Designing a nanobody against NEDD8

How can one binding surface cover a greasy patch, satisfy the charged side chains around it, and accommodate a flexible, glycine-containing tail? That is the chemical problem posed by this site on the ubiquitin-like protein NEDD8.

Target sequence: MLIKVKTLTGKEIEIDIEPTDKVERIKERVEEKEGIPPQQQRLIYSGKQMNDEKTAADYKIQGGSVLHLVLALRGGREHQHPRNHLQAL

Starting nanobody: EVQLVESGGGVVQPGRSLRLSCAASGFSVSDDFMSWVRQAPGKGLEWIGDIDVDGDTNYNPSLKSLVTISRDDSTNTLYLQMNSLRAEDTAIYYCAKFDFSSDPVQILWGKGTLVTVSS

Structure prediction before any mutation:
């Protein structure tokens, strides 16, 4: 089944998964397309952070489902502060 | 109006504990994915942890033994408990909520609360 993974910037990727695929496998598919190591990925579905050991079926993911990719924030410069995405003044 | 207001920061001695509060208005803390994030002087943002709509928490592995996130739905408040504070924990601490229904995803940030760990 085809699902979408959406980044915070609005970039979308499509991946093909099975209901029996573990979340860890979904992160590997994202790595193949985006180059982001799975240990840096946090996938959110229906407001819940997904556990690597559970399956897509455990989260009731279906064809056309949208997962959100949130990266672990680590070091950087002040102007990279996420508030810059909120268009405040 | 949706707002997040952090409080509980201040100057604290090394080895002490501190609990930060994030008072939410305009939405219920139990309805959204929420995070704590900090920024040390001259550094970028560091993810501390989050709490999902089911109340399940996840933490930055480097901080996991030192922090606990909780919430109180009756007071609509998110908490960050920090233990065994060190000088490197000096930072501005923010809470955030994620609006995954928007495109692009909107993140609402609080104003931040300053924690200074100093003898």
């Amino acid at each position: 089944m085809l699902i979408k993974v959406k980044t915070l910037t609005g970039k979308e990727i499509e991946i093909d998964i099975e209901p029996t695929d573990k979340v860890e496998r979904i992160k590997e598919r994202v790595e193949e397309k985006e180059g982001i190591p799975p240990q840096q990925q946090r996938l959110i579905y229906s407001g819940k952070q997904m556990n690597d050991e559970k399956t897509a079926a455990d989260y009731k993911i279906q064809g056309g489902s949208v997962l959100h990719l949130v990266l672990a924030l680590r070091g950087g410069r002040e102007h990279q502060h996420p508030r810059n995405h909120l268009q405040a003044l | 109006e949706v707002q997040l207001v952090e409080s509980g920061g201040g100057v604290v001695q090394p080895g002490r504990s501190l609990r930060l509060s994030c008072a939410a208005s305009g939405f219920s803390v139990s309805d959204d994915f929420m995070s704590w994030v900090r920024q040390a002087p001259g550094k970028g943002l560091e993810w501390i942890g989050d709490i999902d709509v089911d109340g399940d928490t996840n933490y930055n592995p480097s901080l996991k033994s030192l922090v606990t996130i909780s919430r109180d739905d009756s007071t609509n408040t998110l908490y960050l408990q920090m233990n065994s504070l060190r000088a490197e924990d000096t930072a501005i601490y923010y809470c955030a909520k994620f609006d995954f229904s928007s495109d692009p995803v909107q993140i609402l940030w609080g104003k931040g609360t300053l924690v200074t760990v100093s003898s």

All structures and binding outcomes here are computed predictions, and none comes from an experiment. Each candidate makes changes to the best nanobody so far, called the reference, and is compared with it.

1. What happens on changing phenylalanine 33 to histidine in CDR1, where the ring rests against the target's Ile44? Prediction: Binding is reduced, and the nanobody can no longer be placed with confidence. A polar ring is probably a poor partner for isoleucine's hydrocarbon side chain. The starting design remains the reference.

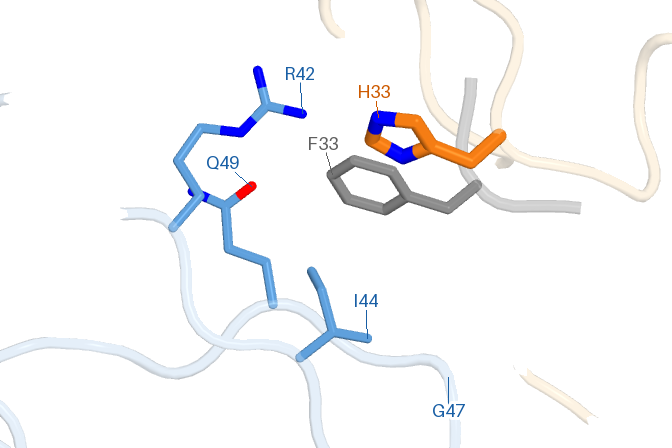
Phenylalanine 33 to histidine, with the old side chain gray, the new one orange, and target residues Arg42, Ile44, Gly47 and Gln49 blue. Dashes in these pictures mark polar contacts in a single prediction; a bond that most other predictions lack is treated as absent in the text.

2. In CDR2, Asp52 lies against target Lys48 and Val53 forms a backbone hydrogen bond with target Gly47, while CDR3's Ile107 grazes target Leu8 and Leu86. What follows from changing aspartate 52 to serine, valine 53 to leucine and isoleucine 107 to valine? Prediction: Affinity is lower, and no reliable arrangement emerges. Losing a negative charge beside the lysine may matter, but the three effects cannot be separated.

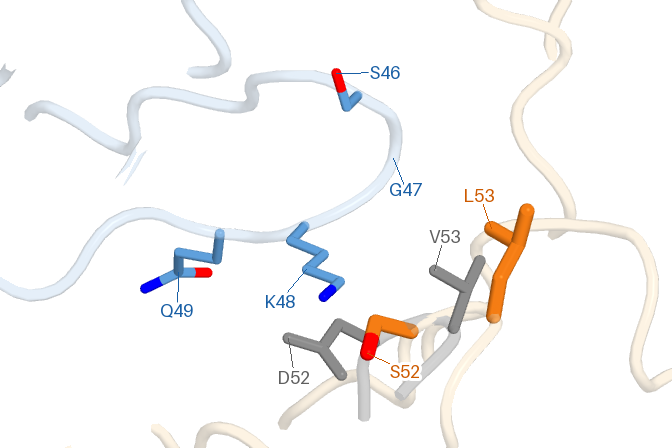
Aspartate 52 to serine and valine 53 to leucine, near target Gly47, Lys48 and Gln49.

3. Does changing leucine 108 to isoleucine matter, at a CDR3 position with no lasting target contact? Prediction: Binding is essentially unchanged, and the reference stands. Isoleucine also stays off the target, which may explain the tolerance. Elsewhere, the binder's Pro104 meets target Thr9, while its Gly44 loses a backbone hydrogen bond to target Gly76.

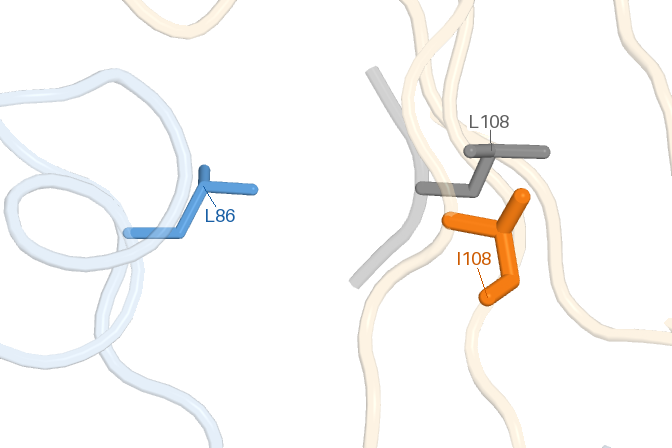
Leucine 108 to isoleucine, shown with target Leu86.

4. CDR2's Asn58 leans on target Gln49. What comes of changing asparagine 58 to glycine? Prediction: Affinity stays about level. Glycine only skims target Arg42 and Gln49, suggesting that the asparagine side chain contributes little. The change is not kept.

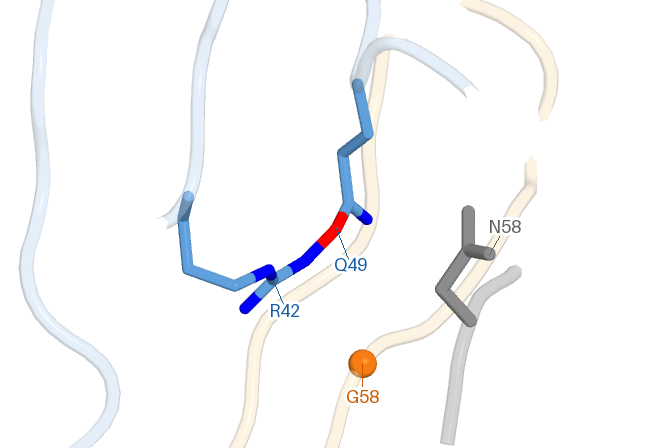
Asparagine 58 to glycine, beside target Arg42 and Gln49.

5. What about changing valine 29 to leucine, asparagine 58 to phenylalanine and valine 105 to threonine? The first, in CDR1, has no stable target contact, the second touches target Gln49, and the third, in CDR3, touches target Leu8. Prediction: Binding is improved, and this becomes the reference. The binder's Phe58 spans target Gln49 and Asn51, its Thr105 keeps the leucine contact, and its Leu29 stays off the target. Its Phe33 also reaches target Gln49, and its Pro104 reaches target Thr9. The broader ring at 58 plausibly helps, though no single change can be credited.

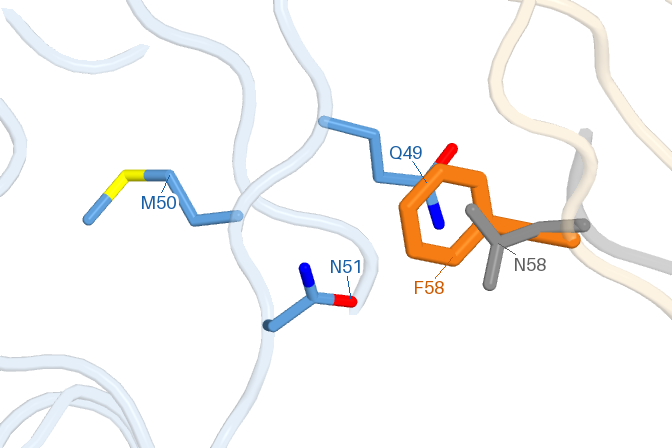
Asparagine 58 to phenylalanine, with target Gln49, Met50 and Asn51.

6. The binder's Phe33 now touches target Ile44 and Gln49. What does changing phenylalanine 33 to tyrosine do? Prediction: Affinity is lower. Tyrosine keeps the isoleucine contact and hydrogen bonds to the glutamine, but the binder's Phe58 and Pro104 lose target Asn51 and Thr9, respectively. The new bond may not repay the cost of taking a hydroxyl out of water beside a nonpolar patch.

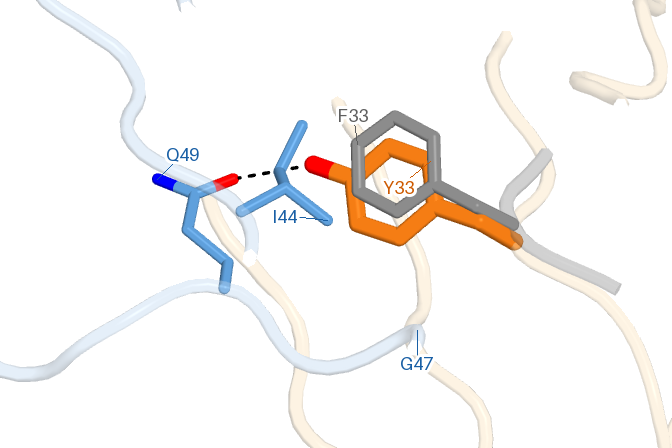
Phenylalanine 33 to tyrosine, near target Ile44, Gly47 and Gln49.

7. How does the design respond to changing isoleucine 107 to leucine, where CDR3 just brushes target Leu8? Prediction: Binding is about the same, so the reference is retained. Leucine nestles against target Leu8, Leu86 and Leu89, and the binder's Asp103 sits closer against target Lys6. These added contacts bring no evident benefit.

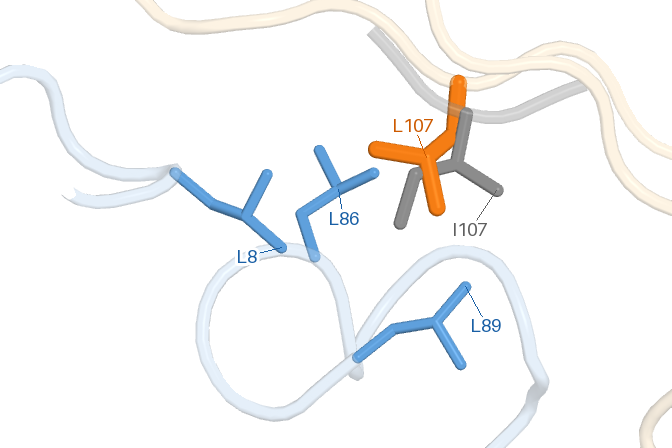
Isoleucine 107 to leucine, among target Leu8, Leu86 and Leu89.

8. CDR1's Asp32 makes no consistent contact with NEDD8. What is the effect of changing aspartate 32 to tyrosine? Prediction: Affinity is higher, and this candidate is the new reference. Tyrosine makes no consistent contact either, although the binder's Asp50 now presses against its salt bridge partner, target Arg42. The contacts do not clearly explain the gain, which may be an indirect effect of loop shape or charge.

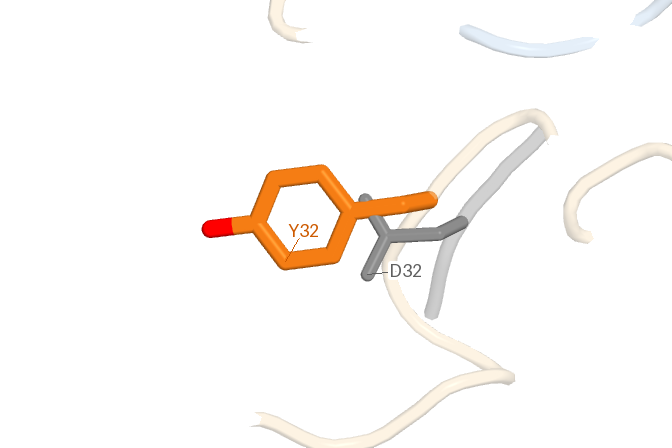
Aspartate 32 to tyrosine, with no target residue near enough to draw.

9. In CDR3, Phe100 covers target Ile44, His68 and Val70, Asp103 forms a salt bridge with target Lys6, and Pro104 grazes target Leu8. What results from changing phenylalanine 100 to glutamine, aspartate 103 to glutamine and proline 104 to asparagine? Prediction: Binding is greatly reduced. The nanobody shifts, with its Gln100 lying against target Tyr45 and Ser46 and hydrogen bonding to the target's His68 and Ser46 backbone. The other two new residues lose touch with NEDD8, and framework backbone bonds to target Leu73 and Gly75 disappear. Giving up both hydrophobic cover and a charge pair probably unseats the loop.

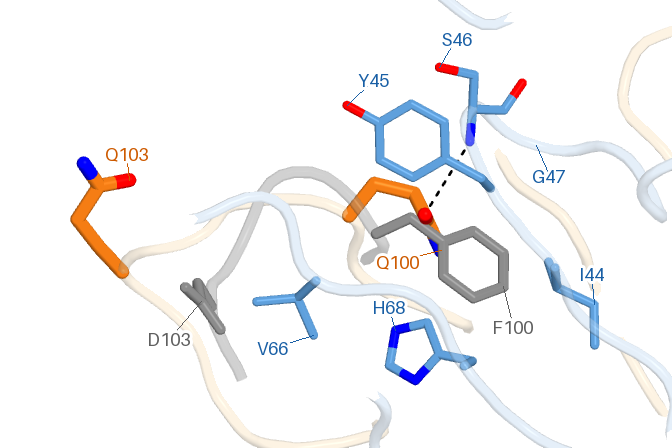
Phenylalanine 100 to glutamine and aspartate 103 to glutamine, with the old binder overlaid on the new pose near target Ile44, Tyr45, Ser46 and His68.

10. The binder's Asp52 lies along target Lys48 and hydrogen bonds to the backbone of target Gln49. What happens on changing aspartate 52 to leucine? Prediction: Affinity is far lower, with no dependable placement on the target. Leucine is similarly branched but has no charge and cannot accept that bond, which likely explains the loss.

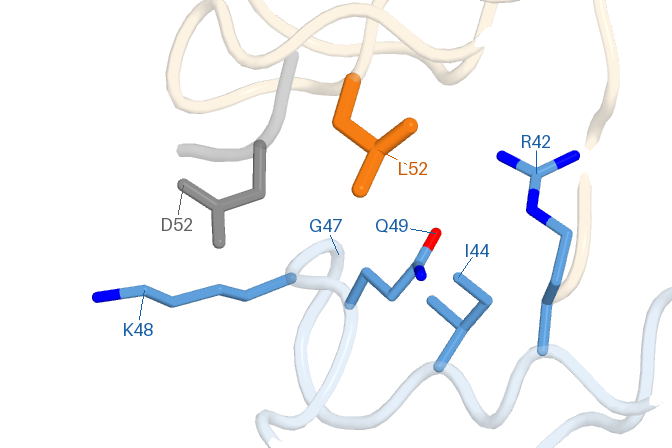
Aspartate 52 to leucine, with target Gly47, Lys48 and Gln49.

11. And what about changing aspartate 52 to glutamate, starting from those same lysine and backbone contacts? Prediction: Binding is sharply reduced, and the complex has no trustworthy geometry. Because the charge is preserved, reach appears to matter too: an extra methylene may carry the carboxylate past its backbone partner.

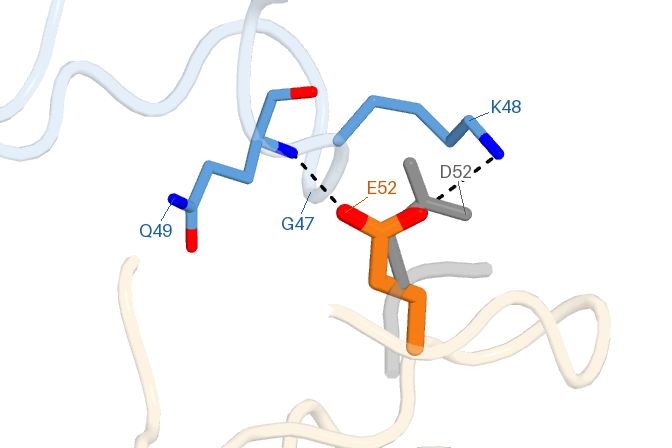
Aspartate 52 to glutamate, beside target Gly47, Lys48 and Gln49.

12. The binder's Phe33 touches target Ile44 and Gln49, while its Pro104 skims target Leu8 and its Thr105 rests on that leucine. What follows from changing phenylalanine 33 to serine, proline 104 to tyrosine and threonine 105 to leucine? Prediction: Affinity is much lower, and the nanobody's position becomes uncertain. Lost nonpolar surface at 33, lost proline rigidity and extra bulk in CDR3 could each contribute.

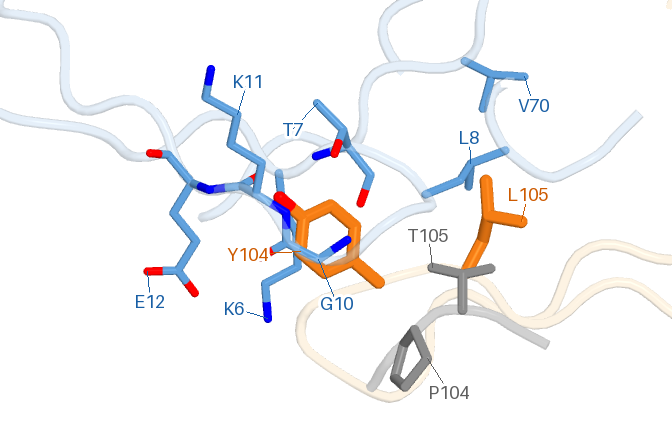
Proline 104 to tyrosine and threonine 105 to leucine, with the candidate overlaid on the earlier pose near target Lys6, Thr7 and Leu8.

13. What does changing threonine 105 to histidine do, at the contact with target Leu8? Prediction: Binding is strongly reduced. Histidine nevertheless touches target Lys6 and Leu8 and hydrogen bonds to target His68, and the binder's Ser35 gains a hydrogen bond to target Arg42. These contacts do not account for the result, though the ring may be too bulky here.

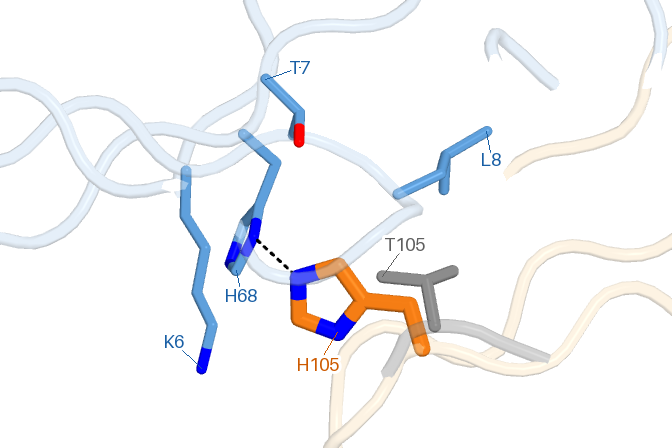
Threonine 105 to histidine, with target Lys6, Leu8 and His68.

14. CDR3's Phe98 sits against target Leu8 and Val70. How does changing phenylalanine 98 to asparagine turn out? Prediction: Affinity is far lower, and no convincing bound arrangement is found. A small polar amide probably cannot replace the ring's cover over two hydrophobic side chains.

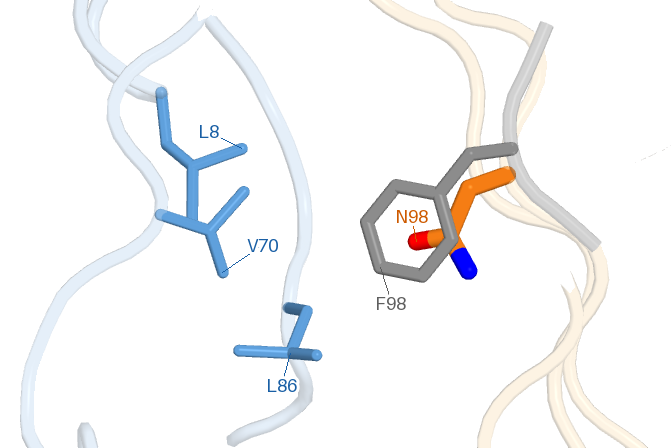
Phenylalanine 98 to asparagine, near target Leu8, Val70 and Leu86.

15. What comes of changing phenylalanine 58 to glycine, phenylalanine 100 to lysine and threonine 105 to alanine? On the target, the first touches Gln49 and Asn51, the second Ile44, His68 and Val70, and the third Leu8. Prediction: Binding is reduced. The nanobody moves, losing backbone bonds from its Leu45 and Trp47 to the target's tail. Its Gly58 only grazes target Arg42, its Lys100 finds no stable partner, and its Ala105 touches target Val66 and bonds through its backbone to target Lys6. Placing a charge over the hydrophobic patch is one plausible cause.

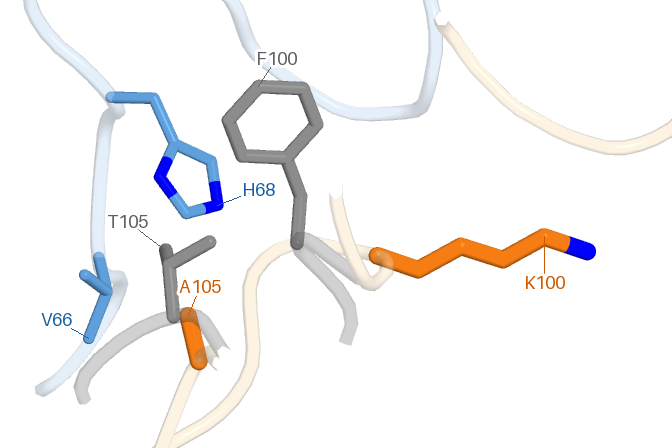
Threonine 105 to alanine and phenylalanine 100 to lysine, with the old binder overlaid on the new pose near target Val66 and His68.

16. The binder's Asp50 and Asp103 form salt bridges with target Arg42 and Lys6, respectively, and its Asp52 engages target Lys48 and Gln49. What happens on changing aspartate 50 to glutamate, aspartate 52 to serine and aspartate 103 to tyrosine? Prediction: Affinity is much lower, leaving no reliable placement. Removing two acids and lengthening another likely spoils the match to NEDD8's basic residues, though each change's share is unknown.

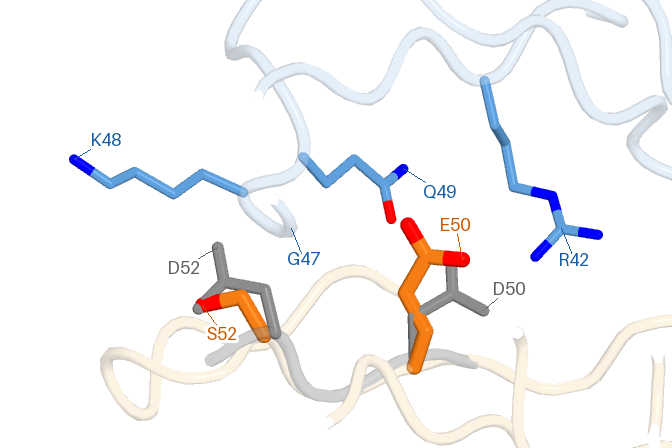
Aspartate 50 to glutamate and aspartate 52 to serine, with the candidate overlaid on the earlier pose near target Arg42, Lys48 and Gln49.

17. What is the effect of changing aspartate 52 to phenylalanine, where the acid meets the target's Lys48 and Gln49 backbone? Prediction: Binding is greatly reduced, and the nanobody cannot be positioned confidently. The ring offers neither the charge nor the hydrogen bond, and it may crowd the target's loop.

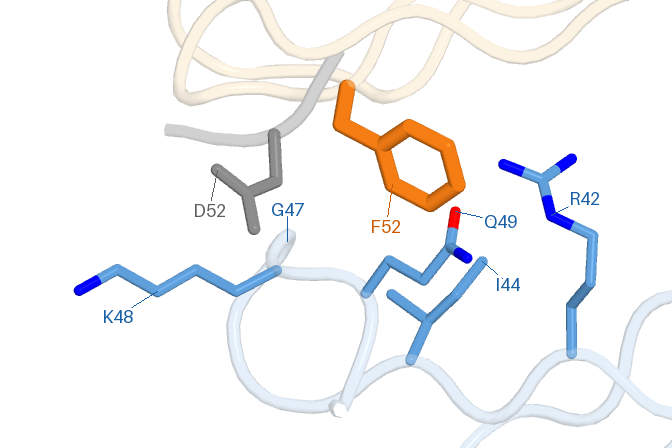
Aspartate 52 to phenylalanine, with target Gly47, Lys48 and Gln49.

18. The binder's Phe58 lies across target Gln49 and Asn51. What does changing phenylalanine 58 to tyrosine bring? Prediction: Affinity is lower. Tyrosine touches the glutamine and hydrogen bonds to its backbone, but leaves the asparagine. The binder's Phe33 and Asp50 also lose close packing with target Gln49 and Arg42, respectively. Satisfying the hydroxyl may pull the ring from a better position.

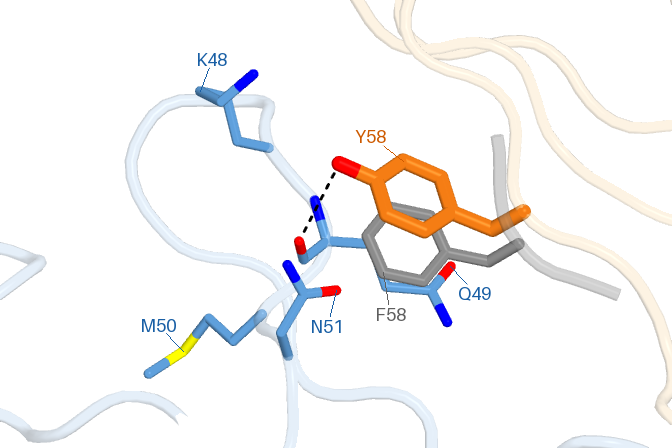
Phenylalanine 58 to tyrosine, beside target Gln49, Met50 and Asn51.

19. What happens on changing phenylalanine 33 to leucine, where the ring touches target Ile44 and Gln49? Prediction: Binding is improved, and the change is kept. Leucine only brushes target Arg42, Ile44 and Gln49. The binder's Ser35 now hydrogen bonds to the arginine, while its Asp50 trades close packing on that residue for packing and a hydrogen bond with the glutamine, keeping its salt bridge. A smaller side chain that is still nonpolar may give these neighbors room to pair up.

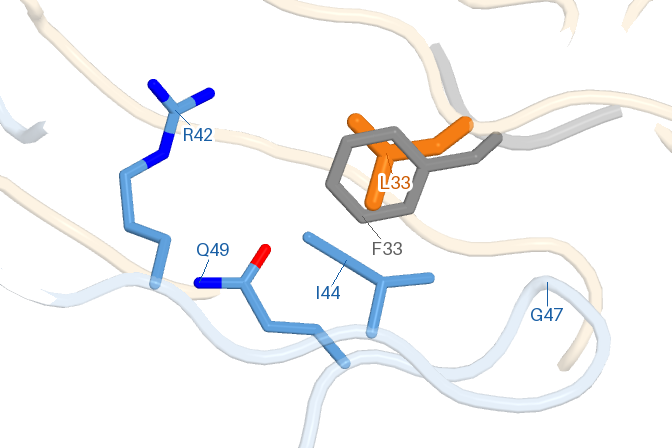
Phenylalanine 33 to leucine, near target Arg42, Ile44 and Gln49.

Candidate 19 is the best design overall. It carries valine 29 to leucine, aspartate 32 to tyrosine, phenylalanine 33 to leucine, asparagine 58 to phenylalanine and valine 105 to threonine. Its predicted affinity is far higher than the starting design's, and its interface is modelled with moderate confidence.

Final nanobody: EVQLVESGGGVVQPGRSLRLSCAASGFSLSDYLMSWVRQAPGKGLEWIGDIDVDGDTFYNPSLKSLVTISRDDSTNTLYLQMNSLRAEDTAIYYCAKFDFSSDPTQILWGKGTLVTVSS

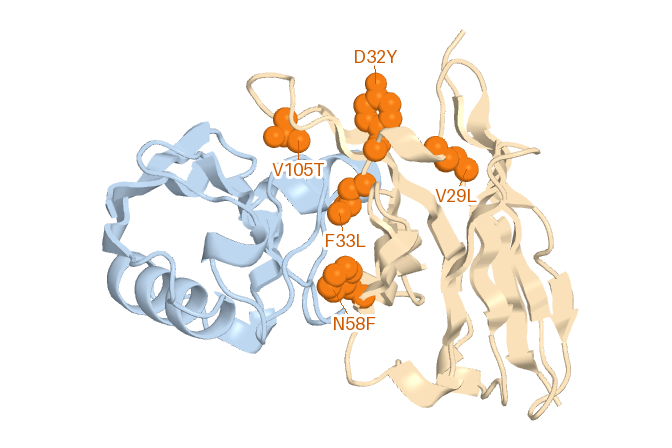
The whole final complex, with NEDD8 pale blue, the nanobody pale orange, and side chains that differ from the start as orange spheres.

What does NEDD8 want from a binder? The predictions favor hydrophobic cover for the target's Leu8, Ile44 and Val70, supplied by the binder's Phe98 and Phe100, although only the former is tested alone. Around that patch they favor acids: the binder's Asp50 facing target Arg42, its Asp52 and Asp54 facing target Lys48, and its Asp103 facing target Lys6. The evidence is strongest at binder position 52, where even glutamate is a poor substitute. The framework's Gly44, Leu45 and Trp47 hold the target's tail through backbone hydrogen bonds.

Elsewhere on the binder, the predictions favor leucine at 33, phenylalanine over tyrosine at 58, a compact residue at 105, and tyrosine over aspartate at 32 despite its lack of contact. They argue against polar side chains at 33, 98 and probably 100, against replacing Asp52, and against histidine at 105. They also caution against choosing a change just because it adds a hydrogen bond, since several candidates gain one and still have lower predicted affinity.